Shaping a nanobody against the quinol monooxygenase YgiN

The target was the quinol monooxygenase YgiN from Alphaproteobacteria. The site consisted of a helical stretch and the strand that follows it, near the end of the chain.

Target sequence: MPLTVIATLRARKGLEQSLFDALKALLPPTRAEAGCVIYDMHRSIEEPGTFKFFEIWESRTHWDAHMQTAHLTAFAARQAELAESWELFVGEKVEAP

Starting nanobody sequence: QVQLQESGGGLVQAGGSLRLSCAASGSIDSIYLMGWYRQAPGKEREFVAAIFSNGIINYADSVKGRFTISRDNAKNTVYLQMNSLKPEDTAVYYCAVLGLGRSGKSYWGQGTQVTVSS

The two are predicted to dock like this:
């Protein structure tokens, strides 16, 4: 079943542009992955340096594969030096009539 | 909680080798990396090498071909073999575990000094 992922990343002080650039660079290669339905990056208006991703994947298996790609692992290796915190929501869309 | 203990730092001549070790204990996310980061005097901490829970390995460009990261799963220990060391490799080397699934937590060792003299 389709998987919803909402990721939040908050830049370390002084590294807001660096985190923005690193995150933005993930968009093209991630959108080209098998099973990537939506991969949208949003920047907070109220909290400069806070970014959110809205992601839809065809399945949990596709998202697991995404977490093992060269582009994602390269970012993940730098994540701790750029961001002071991060969190993930992983869920399924609730349908209603 | 994850606790990390580094060892293996020291003083070495340029062109020499060192092997760093980092033993991890405690509960770790199912999706994670273990890695090495370094900080030279007056510089920001930078990525060196990481090995992911599924075995994927990443290196910083500055160390590719000279450094090798490996893991002993039975001991939950990660190693960094550093060959062809240069004075620019001089730094405090930190072991880290980053949870990438649900926790979002990073855990760091106290660091081990590596000094490369010319």
């Amino acid at each position: 079943m389709p998987l919803t992922v909402i990721a939040t990343l908050r830049a370390r002080k002084g590294l807001e542009q660096s985190l923005f650039d690193a995150l933005k660079a993930l968009l093209p290669p991630t959108r080209a992955e098998a099973g990537c339905v939506i991969y949208d990056m949003h920047r907070s208006i109220e909290e400069p340096g806070t970014f959110k991703f809205f992601e839809i994947w065809e399945s949990r298996t596709h998202w697991d594969a995404h977490m093992q790609t060269a582009h994602l692992t390269a970012f993940a290796a730098r994540q701790a030096e750029l961001a002071e915190s991060w969190e993930l929501f992983v869920g399924e869309k609730v349908e209603a009539p | 909680q994850v606790q990390l203990q580094e060892s293996g730092g020291g003083l070495v001549q340029a062109g020499g080798s060192l092997r760093l070790s980092c033993a991890a204990s405690g509960s770790i996310d199912s999706i994670y990396l273990m890695g090495w980061y370094r900080q030279a005097p007056g510089k920001e901490r930078e990525f060196v090498a990481a090995i992911f829970s599924n075995g994927i390995i990443n290196y910083a460009d500055s160390v590719k071909g000279r450094f090798t990261i490996s893991r002993d799963n039975a001991k939950n220990t990660v190693y960094l073999q550093m060959n062809s060391l240069k004075p620019e490799d001089t730094a405090v080397y930190y072991c880290a575990v980053l949870g990438l699934g649900r926790s979002g937590k990073s855990y760091w060792g106290q660091g081990t000094q590596v000094t490369v003299s010319s």

Every effect on binding described here, like every structure, was predicted by computation rather than measured. Residues are numbered sequentially along each chain, without an antibody numbering scheme.

At the start, the binder's first two variable loops, CDR1 and CDR2, and several framework residues faced the target's helical stretch, while CDR3 reached target Trp86 on the strand. Each trial applied one or two swaps to the best design so far, called the baseline.

Trial 1 changed tyrosine 32 to tryptophan in CDR1, where the tyrosine had no lasting contact with the target. Carrying this swap, the binder was predicted to attach more firmly, and it became the baseline. Trp32 lay against target Met67, Leu72, Ala76 and Gln79, and CDR3 traded some contacts for new ones with target Leu88. The larger ring probably reached nonpolar surface that tyrosine had missed.

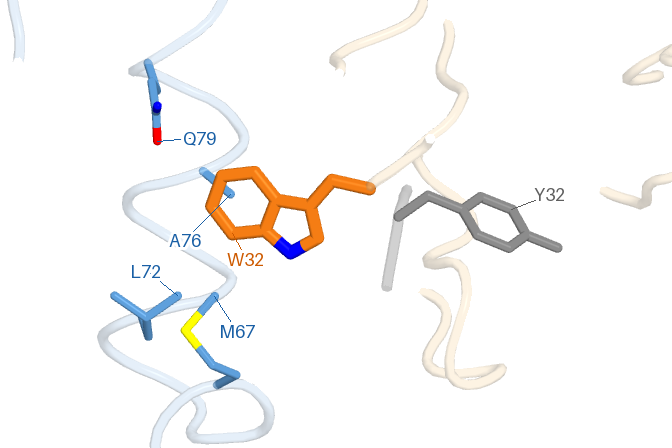
Tyrosine 32 (gray) to tryptophan (orange), with target Met67, Leu72, Ala76 and Gln79 (blue). Only one of the repeated predictions is pictured each time, with dashes for its possible hydrogen bonds; only those that persist from model to model count as bonds in the text.

Trial 2 changed leucine 33 to tyrosine in CDR1 and serine 106 to glycine in CDR3. Leu33 had rested on target Ala76, while Ser106 touched target Ala80 and hydrogen-bonded to its backbone and to target Arg12. What the pair produced was much weaker predicted binding, and it was dropped. No reliable bound arrangement emerged, so crowding by tyrosine and loss of the serine hydroxyl were only possible causes.

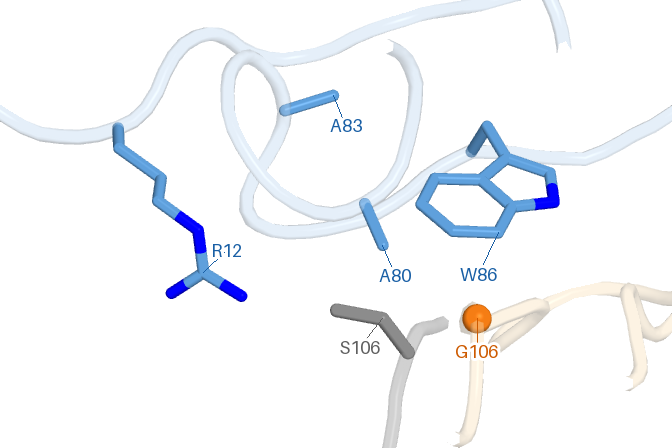
Serine 106 to glycine, with target Arg12, Ala80, Ala83 and Trp86.

Trial 3 changed asparagine 58 to methionine in CDR2 and arginine 102 to lysine in CDR3. Asn58 had hydrogen-bonded to target Thr73, and Arg102 grazed the target's strand. With these swaps, the modelled hold loosened, and the baseline stayed. Met58 lay on target Ala74 and Ala77, Lys102 brushed target Leu88, and the backbone bond between binder Gly101 and target Leu88 disappeared. Lost hydrogen bonds may have outweighed the new packing.

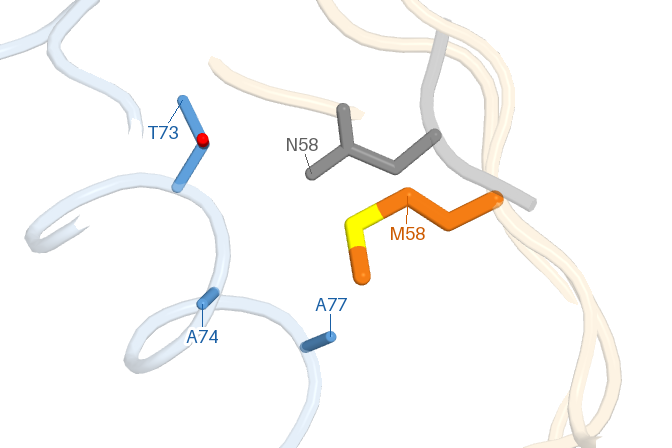
Asparagine 58 to methionine, with target Thr73, Ala74 and Ala77.

Trial 4 changed lysine 105 to serine in CDR3, where the lysine had brushed target Glu84 and Trp86. The swap made predicted binding weaker and was discarded. Ser105 did gain a hydrogen bond to the Glu84 backbone, but a positive charge near that acidic residue may have been worth more.

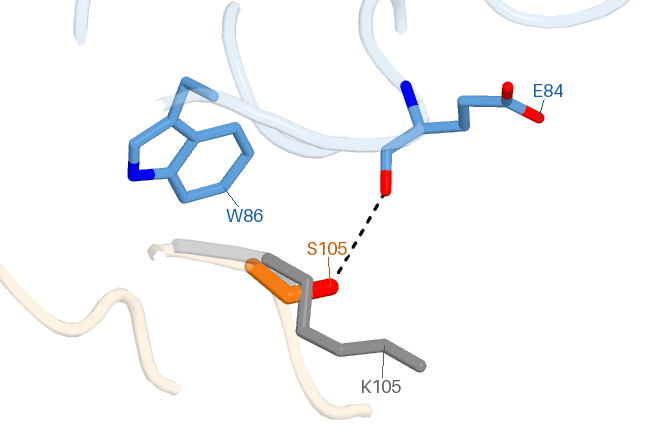
Lysine 105 to serine, with target Glu84 and Trp86.

Trial 5 changed asparagine 58 to serine and, in CDR3, glycine 104 to tyrosine. Asn58 had bonded to target Thr73, and Gly104 paired backbone to backbone with target Trp86. Carrying both, the binder was expected to attach less firmly, so neither was kept. Ser58 made no stable contact. Tyr104 kept the backbone bond, lay against Trp86 and bonded to target Gln79, but the binder shifted and its Leu98 lost its packing. Either the shift or the shorter residue 58 could have been responsible.

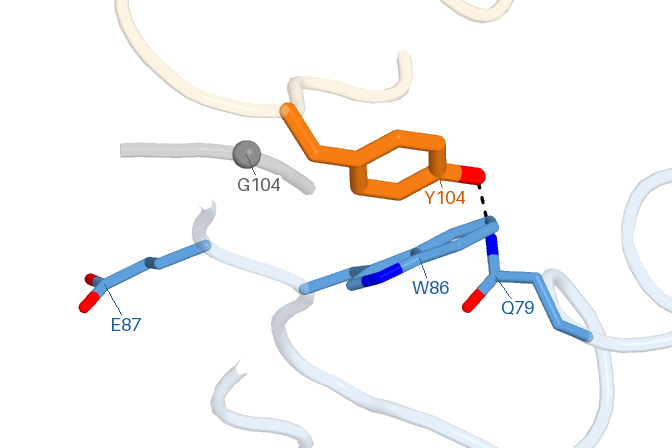
Glycine 104 to tyrosine, with target Gln79, Trp86 and Glu87.

Trial 6 changed leucine 98 to isoleucine and glycine 101 to methionine, both in CDR3. Leu98 had touched target Ala80 and Trp86, and Gly101 shared a backbone hydrogen bond with target Leu88. What these swaps produced was far weaker computed binding, and they were dropped. The binder could not be placed with confidence. Isoleucine branches nearer the backbone and methionine lacks glycine's freedom, so either might have distorted the loop.

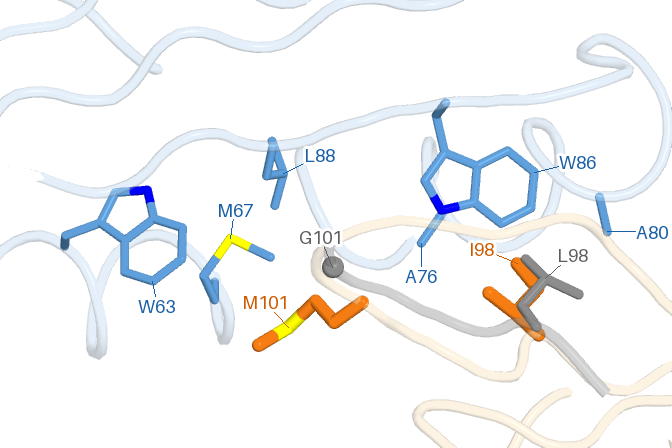
Leucine 98 to isoleucine and glycine 101 to methionine, with target residues including Ala80, Trp86 and Leu88.

Trial 7 changed lysine 105 to arginine, at the position that brushed target Glu84 and Trp86. With this swap, the predicted hold tightened, and Arg105 joined the baseline. It touched the same residues just as lightly, so the contacts did not explain the gain. Arginine's more widely spread positive charge perhaps suited Glu84.

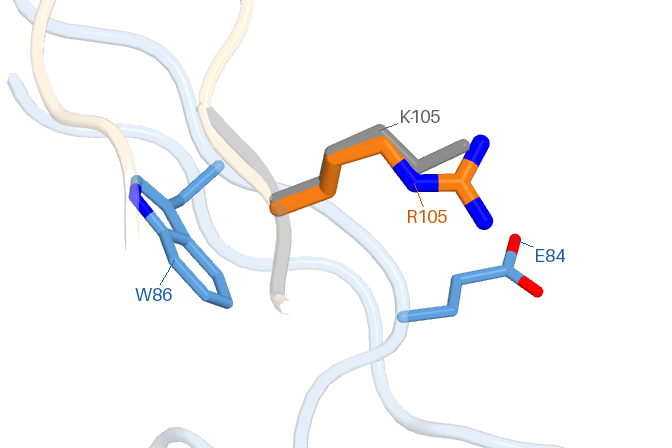
Lysine 105 to arginine, with target Glu84 and Trp86.

Trial 8 changed phenylalanine 52 to tyrosine in CDR2, where the ring had covered target Thr73 and Ala76. The swap made modelled binding much weaker and was rejected. Tyr52 stayed on Thr73 and bonded to its backbone, but left Ala76. Accommodating the hydroxyl probably pulled the ring out of a close fit.

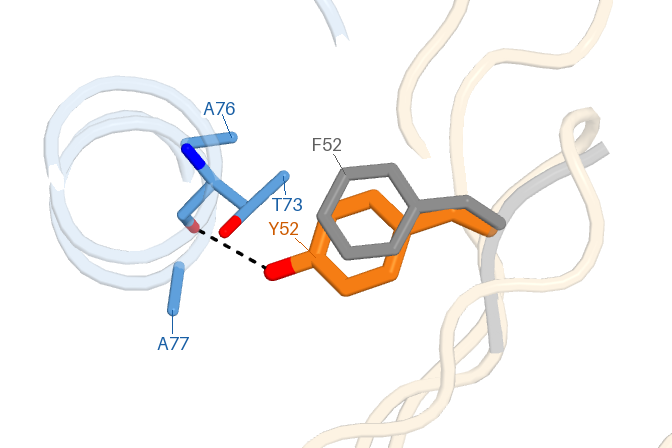
Phenylalanine 52 to tyrosine, with target Thr73, Ala76 and Ala77.

Trial 9 changed serine 106 to glutamate. The serine had bonded to target Arg12 and the backbone of target Ala80. Carrying glutamate, the binder was predicted to attach far less firmly, and serine stayed. No trustworthy complex emerged. Although glutamate can pair with arginine, it is longer than serine and cannot donate a hydrogen bond when charged, which may have mattered here.

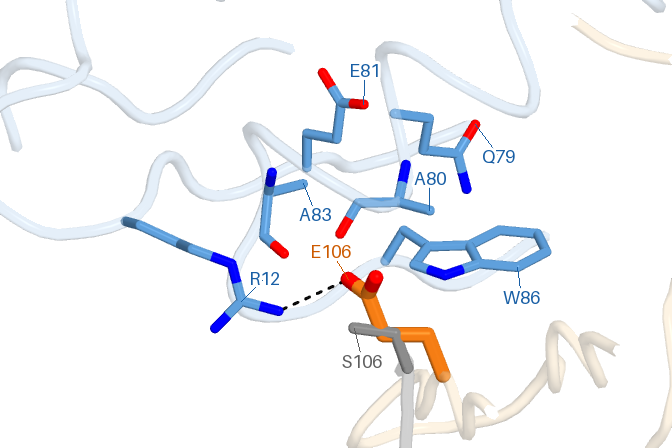
Serine 106 to glutamate, with target residues including Arg12, Ala80 and Glu81.

Trial 10 changed serine 103 to tryptophan in CDR3, where the serine had only skimmed target Trp86. What this produced was much weaker predicted binding, and it was dropped. Trp103 lay on target Glu87, but binder Ser106 lost its hydrogen bonds and binder Trp108 left target Glu81. The bulky ring seemingly disturbed the rest of the loop.

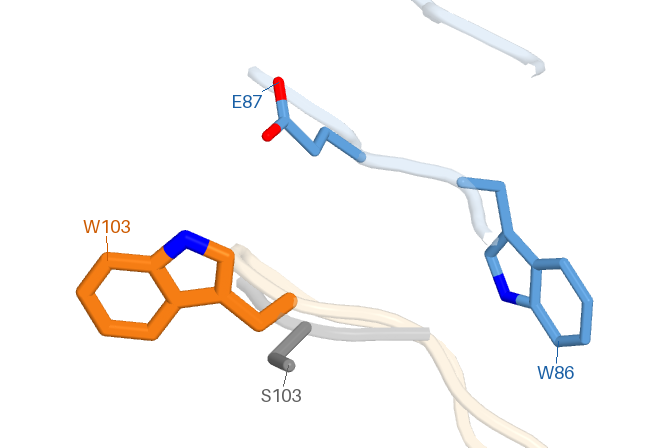
Serine 103 to tryptophan, with target Trp86 and Glu87.

Trial 11 changed serine 106 to tyrosine, replacing the partner of target Arg12 and Ala80. With tyrosine, the computed hold loosened, and the baseline stood. Tyr106 instead bonded to the backbone of target Ala76 and touched target Gln79 and Trp86, while binder Trp32 left Gln79 and binder Asn58 lost its bond. The ring probably needed more room than this position offered.

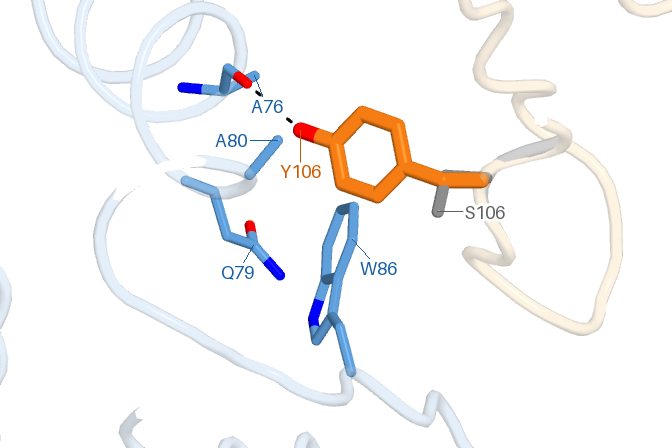
Serine 106 to tyrosine, with the old binder laid onto the new pose beside target Ala76, Gln79, Ala80 and Trp86.

Trial 12 changed asparagine 54 to histidine in CDR2 and glycine 104 to phenylalanine. Asn54 had scarcely reached target Gln68, and Gly104 had its backbone bond to target Trp86. Together the swaps made predicted binding stronger, and both entered the baseline. The binder shifted, with His54 against Gln68 and bonded to its backbone, and Phe104 across target Trp86, Glu87 and Leu88. Better coverage of both ends of the site may have outweighed a lost salt bridge between binder Arg45 and target Glu81, though neither swap could be credited alone.

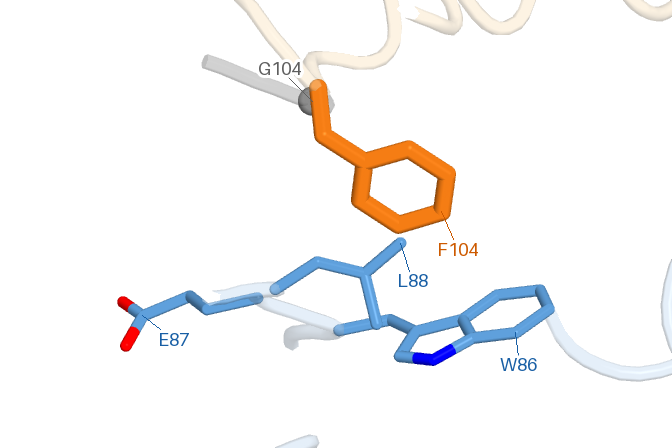
Glycine 104 to phenylalanine, with the old binder laid onto the new pose beside target Trp86, Glu87 and Leu88.

Trial 13 changed alanine 50 to methionine in CDR2, where the alanine had met target Ala77. Carrying methionine, the binder was expected to attach far less firmly, and alanine stayed. There was no dependable pose to inspect, but two alanines in contact likely left little space for a long side chain.

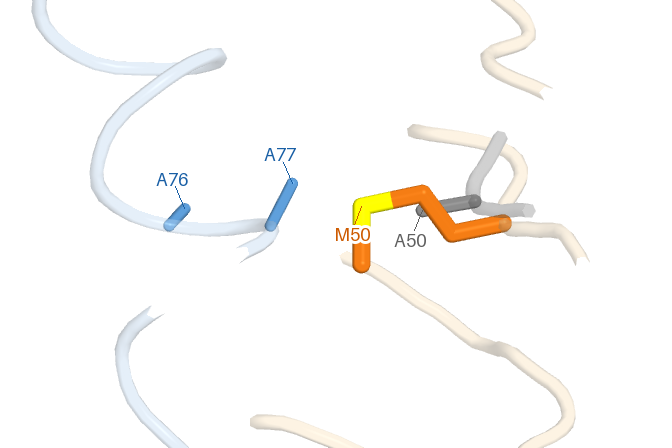
Alanine 50 to methionine, with target Ala76 and Ala77.

Trial 14 changed histidine 54 to serine and asparagine 58 to histidine. His54 had engaged target Gln68, and Asn58 by now touched target Ala77 and bonded to target Arg78. What the pair produced was tighter modelled binding, and both were kept. Ser54 and its neighbour Ser53 hydrogen-bonded to Gln68, while His58 lay on target Thr73 and Ala74, bonding to the former and to the latter's backbone. This polar network plausibly explained the joint gain.

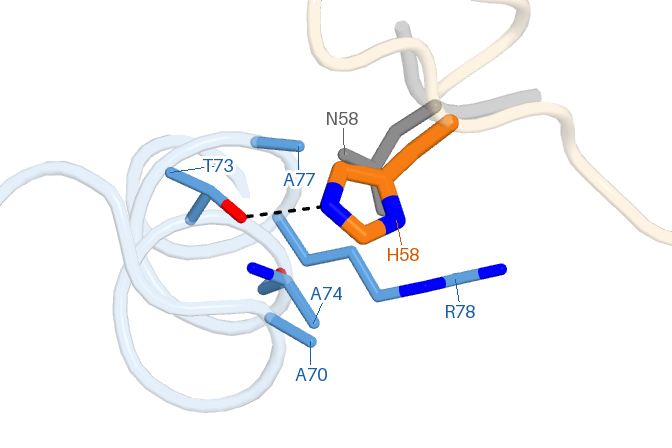
Asparagine 58 to histidine, with target residues including Thr73, Ala74, Ala77 and Arg78.

Trial 15 changed serine 53 to isoleucine in CDR2 and phenylalanine 104 to tyrosine. Ser53 had bonded to target Gln68, and Phe104 covered target Trp86 and Leu88. With these swaps, the predicted hold loosened greatly, and both were dropped. Ile53 found no lasting partner, and Tyr104 kept only Leu88. Losses at either end of the site could have contributed.

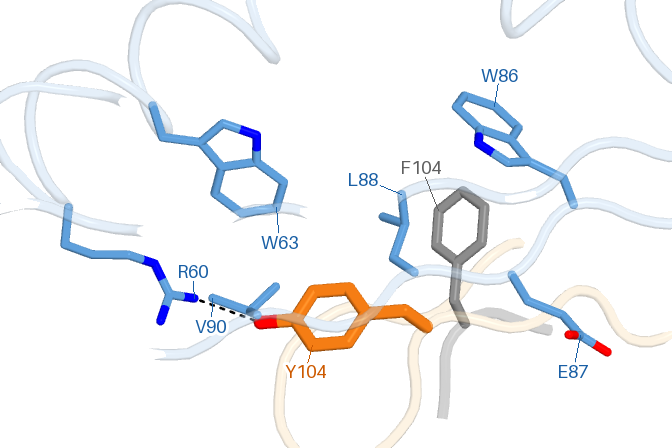
Phenylalanine 104 to tyrosine, with target residues including Trp86, Glu87 and Leu88.

Trial 16 changed phenylalanine 52 to leucine and phenylalanine 104 to glycine. Phe52 had spanned target Thr73, Ala76 and Ala77, and Phe104 target Trp86 and Leu88. The swaps made computed binding far weaker and were rejected. The binder shifted, Leu52 reached only Thr73, and Gly104 regained its backbone bond to Trp86. That bond apparently could not replace the packing lost with both rings.

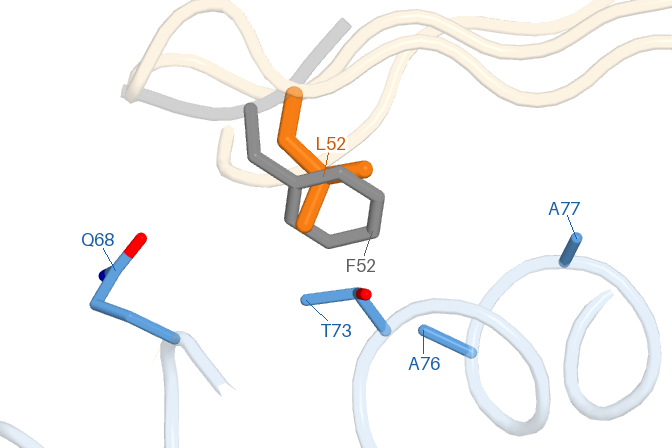
Phenylalanine 52 to leucine, with target Gln68, Thr73, Ala76 and Ala77.

Trial 17 changed serine 53 to asparagine and isoleucine 56 to leucine in CDR2. Ser53 had bonded to target Gln68, and Ile56 rested on target Thr73. Carrying both, the binder was predicted to attach less firmly, and the baseline stayed. Leu56 still met Thr73, but Asn53 only grazed Gln68, and CDR3 gained backbone bonds while its Leu98 and Leu100 lost packing. The missing serine bond may have been part of the cost.

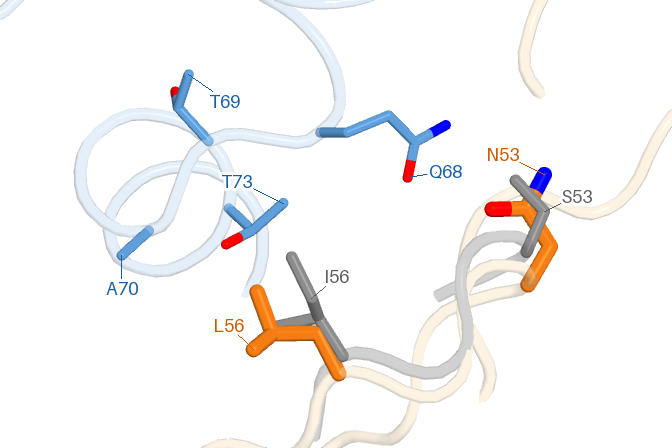
Isoleucine 56 to leucine and serine 53 to asparagine, with target Gln68, Thr69, Ala70 and Thr73.

Trial 18 changed tryptophan 32 to tyrosine. Trp32 had touched target Met67, Leu72, Ala76 and Trp86 and bonded to the Met67 backbone. What the reversal produced was roughly unaltered predicted binding, so tryptophan stayed. Tyr32 kept the bond and the packing on Met67 and Ala76. Unlike at the start, tyrosine now reached the target, perhaps because the binder had shifted.

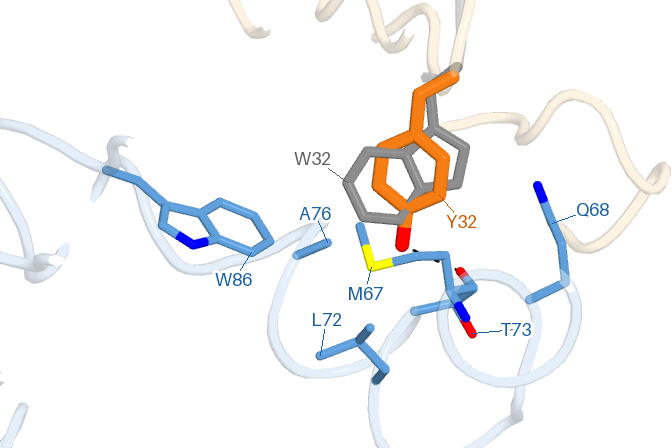
Tryptophan 32 to tyrosine, with target residues including Met67, Leu72, Ala76 and Trp86.

The best design overall came from trial 14. It differed from the start at Trp32, Ser54, His58, Phe104 and Arg105, had a confidently modelled interface and was predicted to bind far better.

Final sequence: QVQLQESGGGLVQAGGSLRLSCAASGSIDSIWLMGWYRQAPGKEREFVAAIFSSGIIHYADSVKGRFTISRDNAKNTVYLQMNSLKPEDTAVYYCAVLGLGRSFRSYWGQGTQVTVSS

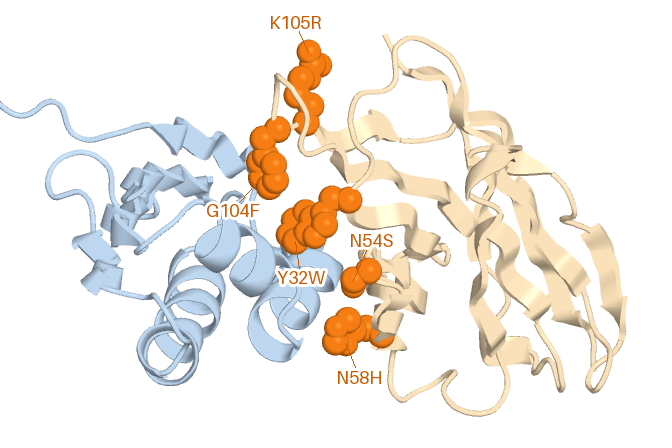
The whole final complex, with the target pale blue, the binder pale orange and the side chains that differ from the start as orange spheres.

Against the target's alanine-rich helical face, the predictions favored a close nonpolar fit, with tryptophan or tyrosine at binder position 32, phenylalanine at 52 and a small residue at 50, supported by Leu33, Ile56 and the framework's Tyr37, Phe47 and Trp108. Beside target Gln68 and Thr73 they favored hydrogen-bonding partners, namely serines at 53 and 54 and histidine at 58, and on the target's strand they favored binder Leu98 and Phe104, although these positions were only varied in pairs. Single swaps pointed to a positive residue at 105, preferably arginine, and to serine at 106. The predictions disfavored bulk at 50, 103 and 106, an acid at 106, and a hydroxyl on the ring at 52, where a new hydrogen bond came at the expense of packing.